# Mutating a minibinder against an archaeal HTH hxlR-type protein

The site on this archaeal HTH hxlR-type domain-containing protein posed a problem of mixed chemistry. Its helices and loops set aliphatic and aromatic side chains close beside lysines, arginines and glutamates, so a binder had to cover oily surface without stranding the charges around it. All structures and changes in binding described here were predicted by computation, and none was observed experimentally.

Target sequence: MEKKSSEQKILHVFRTWTIPVVRALGEKSPSRFNELKRKIRGVSSTSLSERLSSLEKEGILQRVVVPDNPPSVEYSLTAKGMELHTILVELGDWAEKWNENIR

Starting 90-residue minibinder: DEDEEEAAARAILRAIIGVVFGGTPPSDSFSPPFSYPVSKLIYELLVAAADGDDDEAAALRAEIRSANKDERVNRLVELLIRLVVALRPN

Here is the predicted structure of the unmutated complex.
Amino acid sequence: MEKKSSEQKILHVFRTWTIPVVRALGEKSPSRFNELKRKIRGVSSTSLSERLSSLEKEGILQRVVVPDNPPSVEYSLTAKGMELHTILVELGDWAEKWNENIR
Amino acid sequence: DEDEEEAAARAILRAIIGVVFGGTPPSDSFSPPFSYPVSKLIYELLVAAADGDDDEAAALRAEIRSANKDERVNRLVELLIRLVVALRPN
Repeated sequence: MEKKSSEQKILHVFRTWTIPVVRALGEKSPSRFNELKRKIRGVSSTSLSERLSSLEKEGILQRVVVPDNPPSVEYSLTAKGMELHTILVELGDWAEKWNENIR
Repeated sequence: DEDEEEAAARAILRAIIGVVFGGTPPSDSFSPPFSYPVSKLIYELLVAAADGDDDEAAALRAEIRSANKDERVNRLVELLIRLVVALRPN
């Protein structure tokens, strides 16, 4: 029971689309919704919208209304999101280096 | 049971690596650089980190360092803890 609750916390950490969204925004911030959707293969509009809202609530990214004509919405990483992106880059580098050295 | 815990530890580790590569792992042939006992300890450490159990996390971290001298594994552990802490719910 308690182990399953802890496993649910880990599964929340690694829920689908979180890492792809953070990586996409780290490569280009700010970005608009359709830019992110094109960059993240296989994500639906509903899933992307849900993930963006969740990450905003967690303080990882921010949503800004830009006074264009017509007005538009942009997403960018917060300071917390930028730290997370740094961790992800380091994990990618680690995984690439390790994959070359195993076998 | 040990076989079930081993399978769970490997599945979670595969999911973590898949997430790092932006979705699906590059192949099923990717293997982490550590044995099952070390991978189980890493999994348990990440659970403790997700729970905010600092005392247990510190104990597991020490156990991993005692069981493993490979700095590549120690680097992975550091990065995974930072990731879990950054993403865990408040």

The starting design laid helix 1 against target F14 and L91, helix 2 against target W94 and W98, and helix 3 near target S6 and K9. Helix 5 ran from those tryptophans to target V13. Each step mutated the parent, meaning the best binder so far, and its mutations were kept only if they improved on it.

## Step 1: L76M/L79M/L83A/R88K

Predicted affinity went sharply down with L76M/L79M/L83A/R88K. In the parent, binder L76 had packed against target W94, L79 against target E90 and L91, and L83 against target F14 and I87, while binder R88 only grazed target V13. The variant could not be docked reliably. Shrinking one leucine and making two others more flexible may have undone the helix 5 face.

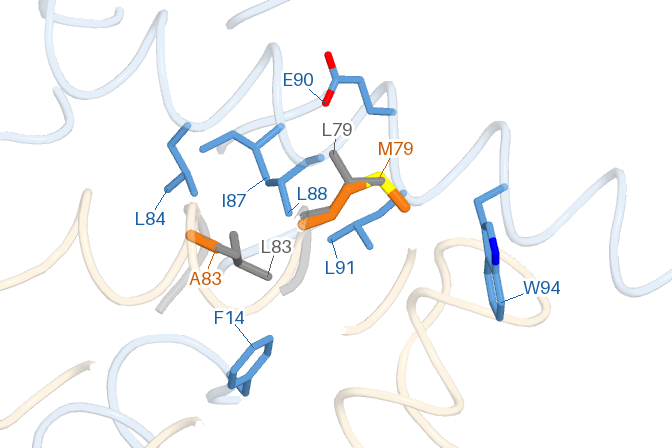
L79M and L83A near target F14, I87, E90 and L91, with old side chains gray, new ones orange and target residues blue. Only one of the repeated predictions is pictured each time, with dashes for its possible hydrogen bonds; a bond that most other predictions lack is treated as absent in the text.

## Step 2: L83E/R88N

Predicted binding by the L83E/R88N variant trailed the parent's by far. No trustworthy complex emerged. Glutamate would bring a charge to where binder L83 had met target F14 and I87, a likely penalty, although losing binder R88 could also have mattered.

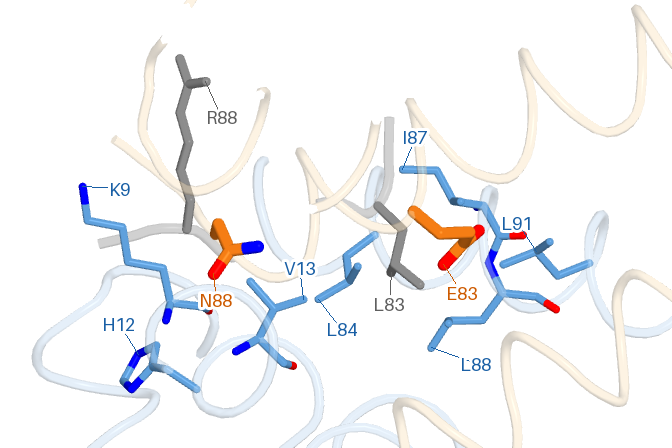
L83E and R88N laid onto the parent's pose, near target V13, L84 and I87.

## Step 3: V19Q/R72L

Modelled binding improved with V19Q/R72L, and this variant became the parent. Binder L72 kept the arginine's backbone hydrogen bond to target W94 and its packing on W98, and added target K97 and N101. Binder Q19 only brushed target F14 and I19, where valine had packed. Leucine plausibly suited the tryptophan and nearby lysine better than a positive arginine, but neither mutation was tested alone.

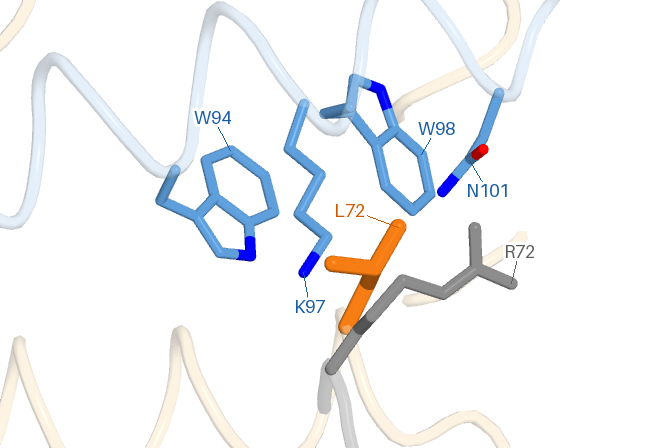
R72L beside target W94, K97, W98 and N101.

## Step 4: D1Q/F21N

With D1Q/F21N, the binder's predicted hold on the target loosened. Binder F21 had lain against target L91, W94 and A95, whereas asparagine made no lasting contact, and binder F30 also left target W98. Binder D1 had scarcely reached target K3, so the lost nonpolar cover at position 21 seemed the likelier cause.

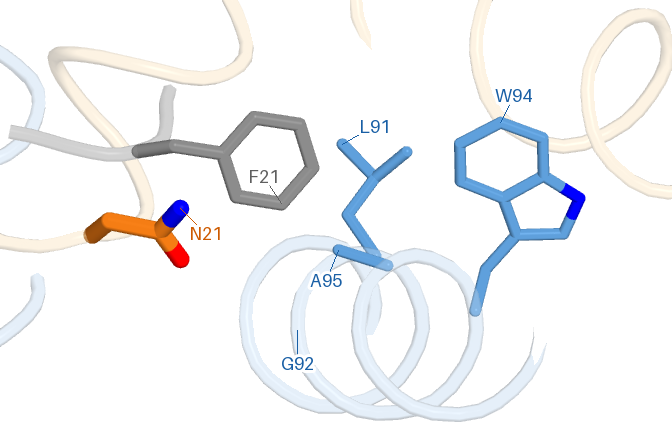
F21N beside target L91, W94 and A95.

## Step 5: L46A/R88E

For L46A/R88E, computed affinity dropped steeply. No binding mode could be assigned with confidence. Binder L46 and R88 had only skimmed target I10 and V13, respectively, so their contacts did not explain a loss this large.

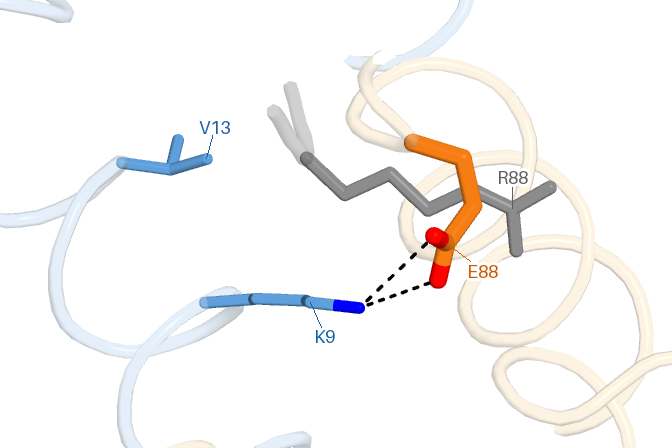
R88E near target K9 and V13.

## Step 6: Q19E/L72R/A86V/L87M

The Q19E/L72R/A86V/L87M variant fell short of the parent in predicted binding. Binder E19 packed on target I19, V86 on target L84 and I87, and M87 added target I60 to the leucine's contacts. However, restoring binder R72 gave up target K97 and N101, and binder V84 slipped off target F14. Those losses may have outweighed the gains.

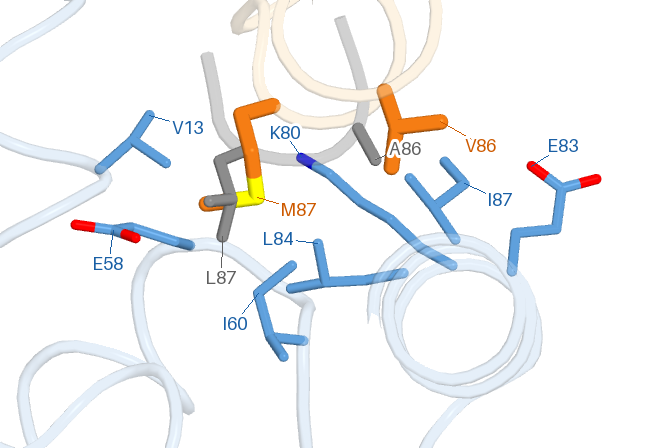
L87M and A86V near target V13, I60, L84 and I87.

## Step 7: P33A/R82K/V84E/R88K

Modelled binding worsened greatly with P33A/R82K/V84E/R88K. Binder K82 preserved the salt bridge to target E90, and K88 made a backbone hydrogen bond to target K80. But binder A33 lost target W98, and binder E84 lost target F14. Uncovering two aromatic residues probably cost more than the polar contacts could repay.

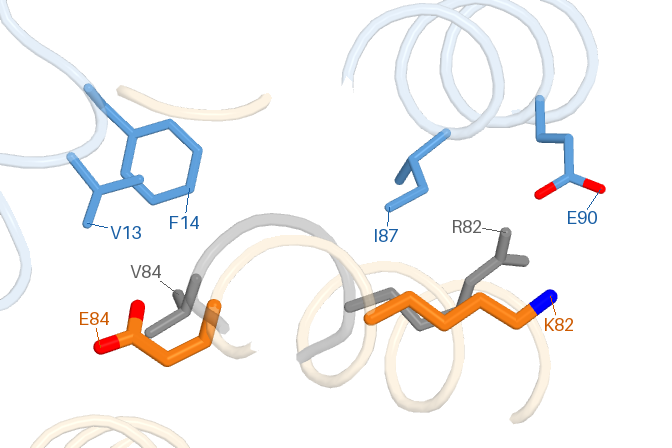
R82K and V84E near target F14, I87 and E90.

## Step 8: R75Q/L79R/L83K/P89D

With R75Q/L79R/L83K/P89D, the predicted grip became far weaker. The binder's placement was left uncertain. Glutamine removed the charge that binder R75 had paired with target E90, and positive side chains replaced the leucines covering target L91, F14 and I87. Either could have been damaging; binder P89 had only brushed target H12.

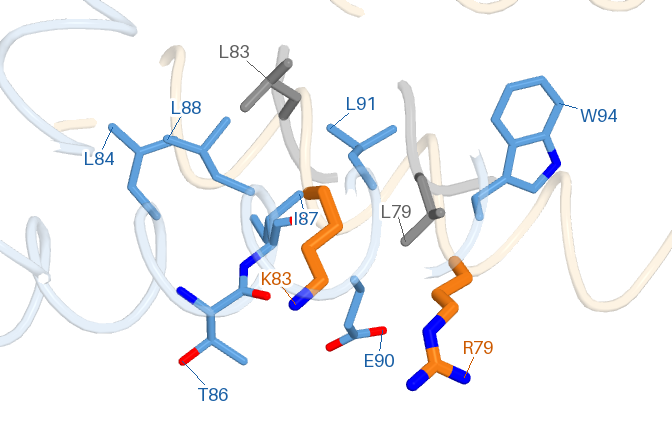
L83K and L79R laid onto the parent's pose, near target I87, E90, L91 and W94.

## Step 9: L46E/L76I

Predicted affinity was far down for L46E/L76I. Again there was no dependable pose. Binder L46 had lightly touched target I10, and L76 had packed on target W94. Isoleucine's branching may have fitted the tryptophan poorly, or binder position 46 may have needed its leucine, which step 5 had also removed.

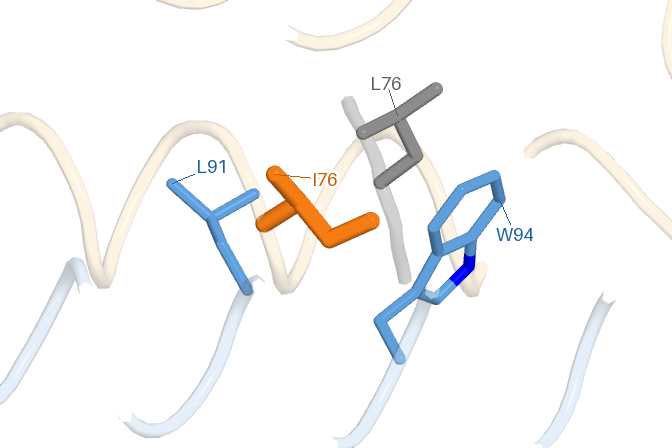
L76I laid onto the parent's pose, beside target L91 and W94.

## Step 10: F21M/L87D

Computed binding by the F21M/L87D variant lagged far behind the parent's. The complex could not be modelled confidently. Methionine kept binder position 21 nonpolar, but aspartate put a charge where binder L87 had packed against target V13 and L84, making it the stronger suspect.

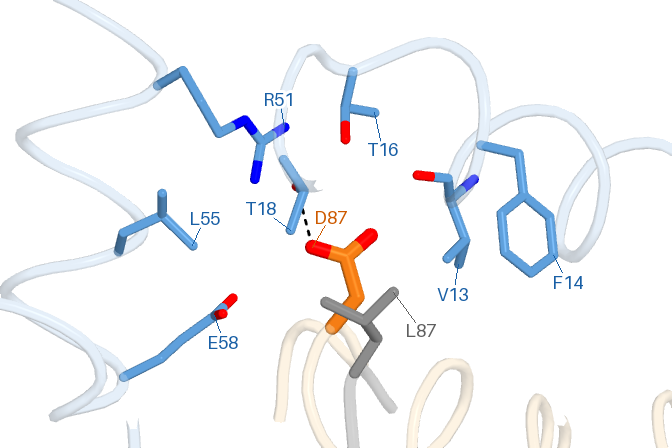
L87D near target V13, F14, T18 and R51.

## Step 11: I16A/L79I

Predicted binding declined with I16A/L79I. Binder A16 still met target F14, and I79 still met target E90, L91 and W94, but the salt bridge from binder R75 to target E90 disappeared. A smaller side chain and a differently branched one may have fitted the same partners less snugly.

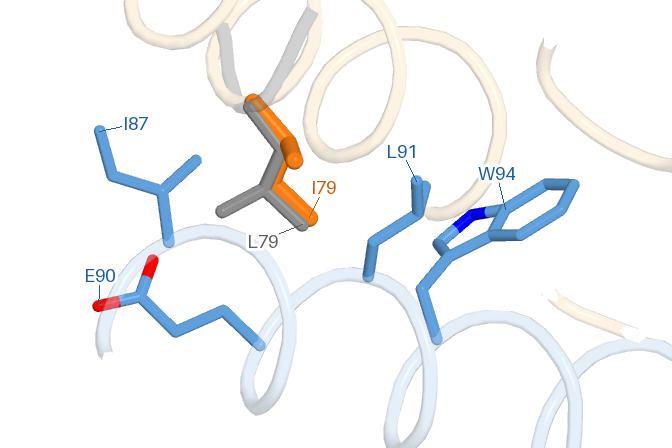
L79I beside target I87, E90, L91 and W94.

## Step 12: L83D/R88K

With L83D/R88K, the modelled hold slackened greatly. No credible pose remained. Lysine conserved the charge of binder R88, and had been compatible with a pose in step 7. That pointed toward the aspartate, which would be costly to bury against target F14 and I87.

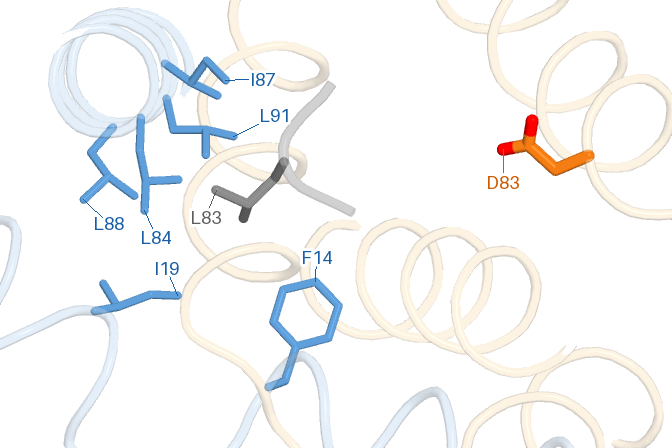
L83D laid onto the parent's pose, near target F14, L84 and I87.

## Step 13: Q19N/L72V

For Q19N/L72V, predicted affinity fell a long way. Binder N19 packed on target I19. Binder V72 kept the backbone hydrogen bond and packed on target W94 and W98, but no longer reached K97 or N101. Arginine had missed those two as well, suggesting that leucine's shape mattered, though these modest contact changes did not fully explain so large a drop.

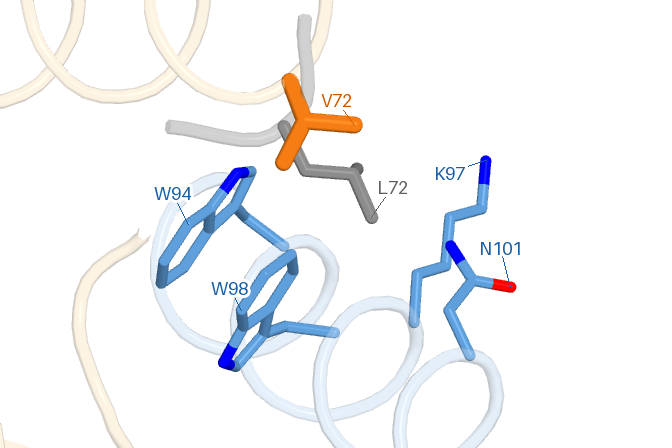
L72V beside target W94, K97, W98 and N101.

## Step 14: P33L/A50L

Predicted binding by the P33L/A50L variant surpassed the parent's, and both mutations were carried forward. Binder A50 had hardly reached target I10, whereas leucine packed against target K9, I10 and V13, apparently filling spare room. Binder L33 stayed on target W98, and binder S29 gained a backbone hydrogen bond to it. Either end of the interface could have supplied the gain.

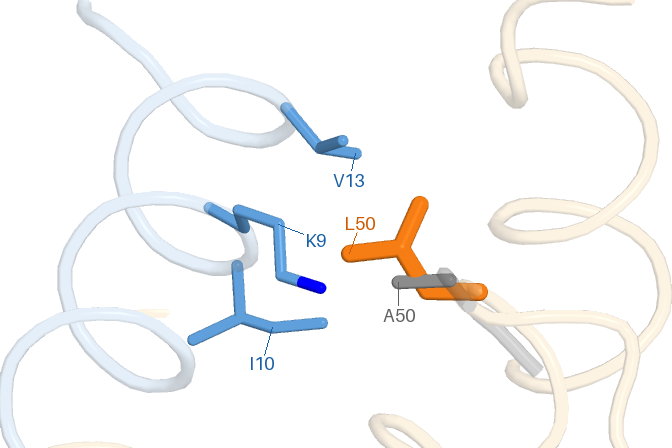
A50L beside target K9, I10 and V13.

## Step 15: V47A/R75P

Modelled binding worsened with V47A/R75P. Binder A47 only grazed target S6, where valine had packed. Binder P75 lost the arginine's salt bridge to target E90 and most of its contact with target W94. Proline also lacks a backbone NH and may have disturbed helix 5.

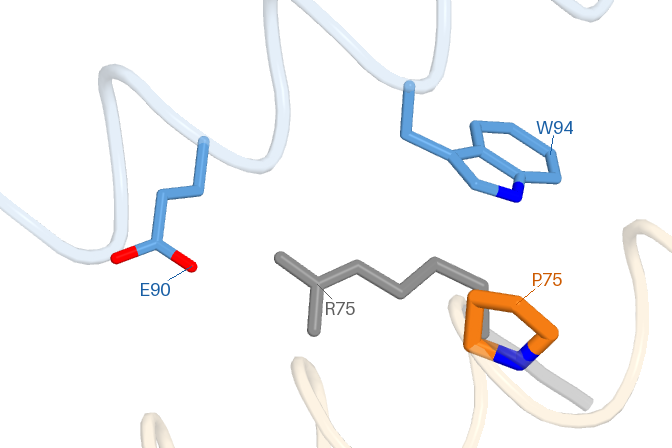
R75P near target E90 and W94.

## Step 16: A15H/I16V/F21L/A86V

With A15H/I16V/F21L/A86V, the predicted hold tightened, making this the new parent. Where alanine had made no steady contact, binder H15 packed on target L11 and hydrogen-bonded to the backbone of target F14. Binder V16 stayed on F14, V86 shifted its packing from target L84 to K80 and E83, and L21 retained only light contact with target R23 and A95. The histidine offered a plausible but unisolated explanation; A86V had also appeared in the weaker step 6 variant.

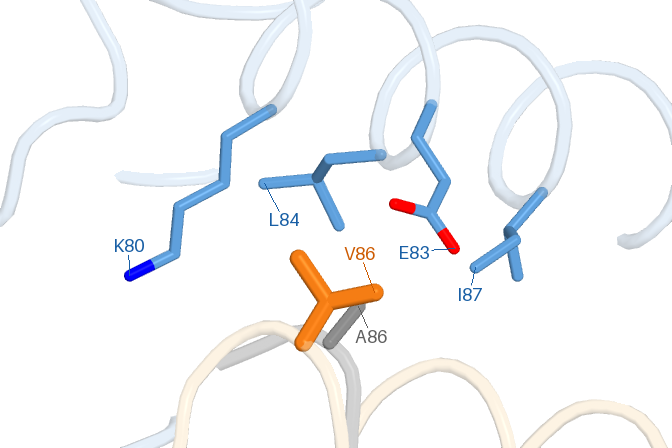
A86V beside target K80, E83, L84 and I87.

## Step 17: S29E/V47A

Computed affinity went far down with S29E/V47A. Binder S29 had hydrogen-bonded to target W98 and N99. Glutamate held neither, and neighboring binder F30 came off target W94 and W98. Binder A47 again gave up packing on target S6. The loss exceeded that in step 15, which shared V47A, hinting that helix 2 depended on its small serine.

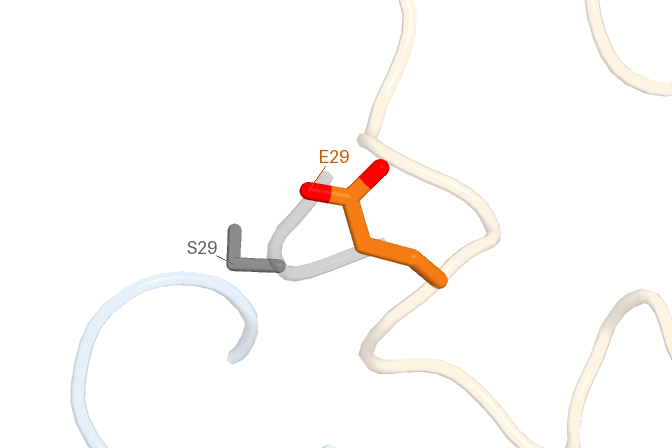
S29E with the old binder laid onto the new pose, and no target residue close enough to draw.

## Step 18: D51N/R75E/L83Y/L87P

The D51N/R75E/L83Y/L87P variant trailed the parent badly in predicted binding. Its docking was unresolved. The mutations removed the binder charges paired with target K9 and E90, put a bulky tyrosine where leucine had met target F14, L84 and I87, and placed a helix-disrupting proline opposite target V13. Any of these might have sufficed.

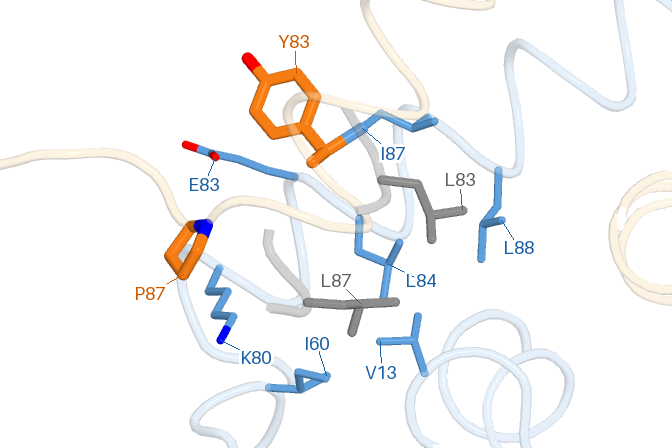
L83Y and L87P near target V13, L84 and I87.

## What the predictions favor at this site

The best design came from step 16 and carried A15H/I16V/V19Q/F21L/P33L/A50L/R72L/A86V. It had a confidently modelled interface and far better predicted binding than the start.

Final sequence: DEDEEEAAARAILRHVIGQVLGGTPPSDSFSPLFSYPVSKLIYELLVAALDGDDDEAAALRAEIRSANKDELVNRLVELLIRLVVVLRPN

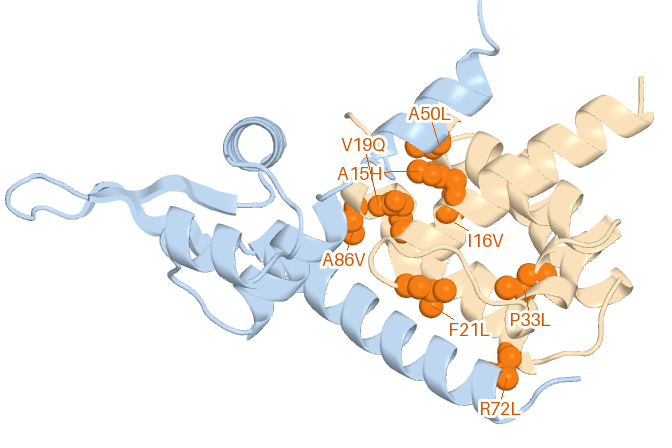
The final complex, with the target pale blue, the binder pale orange and side chains that differ from the start as orange spheres.

Because mutations always came in groups, the preferences at single positions remained inferences. The predictions favored leucines along binder helix 5: L72 and L76 against target W94, L79 against target L91, L83 against target F14 and I87, and L87 against target V13 and L84. Every variant that replaced binder L83 lost a reliable pose. Target F14 was further covered by binder V16 and V84, and target W98 by binder F30 and L33.

Around that core, the favored designs had leucine at binder 50 against target I10, histidine at 15 bonding to the backbone of target F14, and serine at 29 bonding to target W98 and N99. They kept binder R75 and R82 paired with target E90, and binder D51 with target K9.

The predictions disfavored charges at binder 79, 83, 84 and 87, proline within helix 5, isoleucine or valine in place of its leucines, and asparagine at 21. Binder L46 and R88 also seemed best left alone, since every variant that changed either fared far worse despite their light contacts.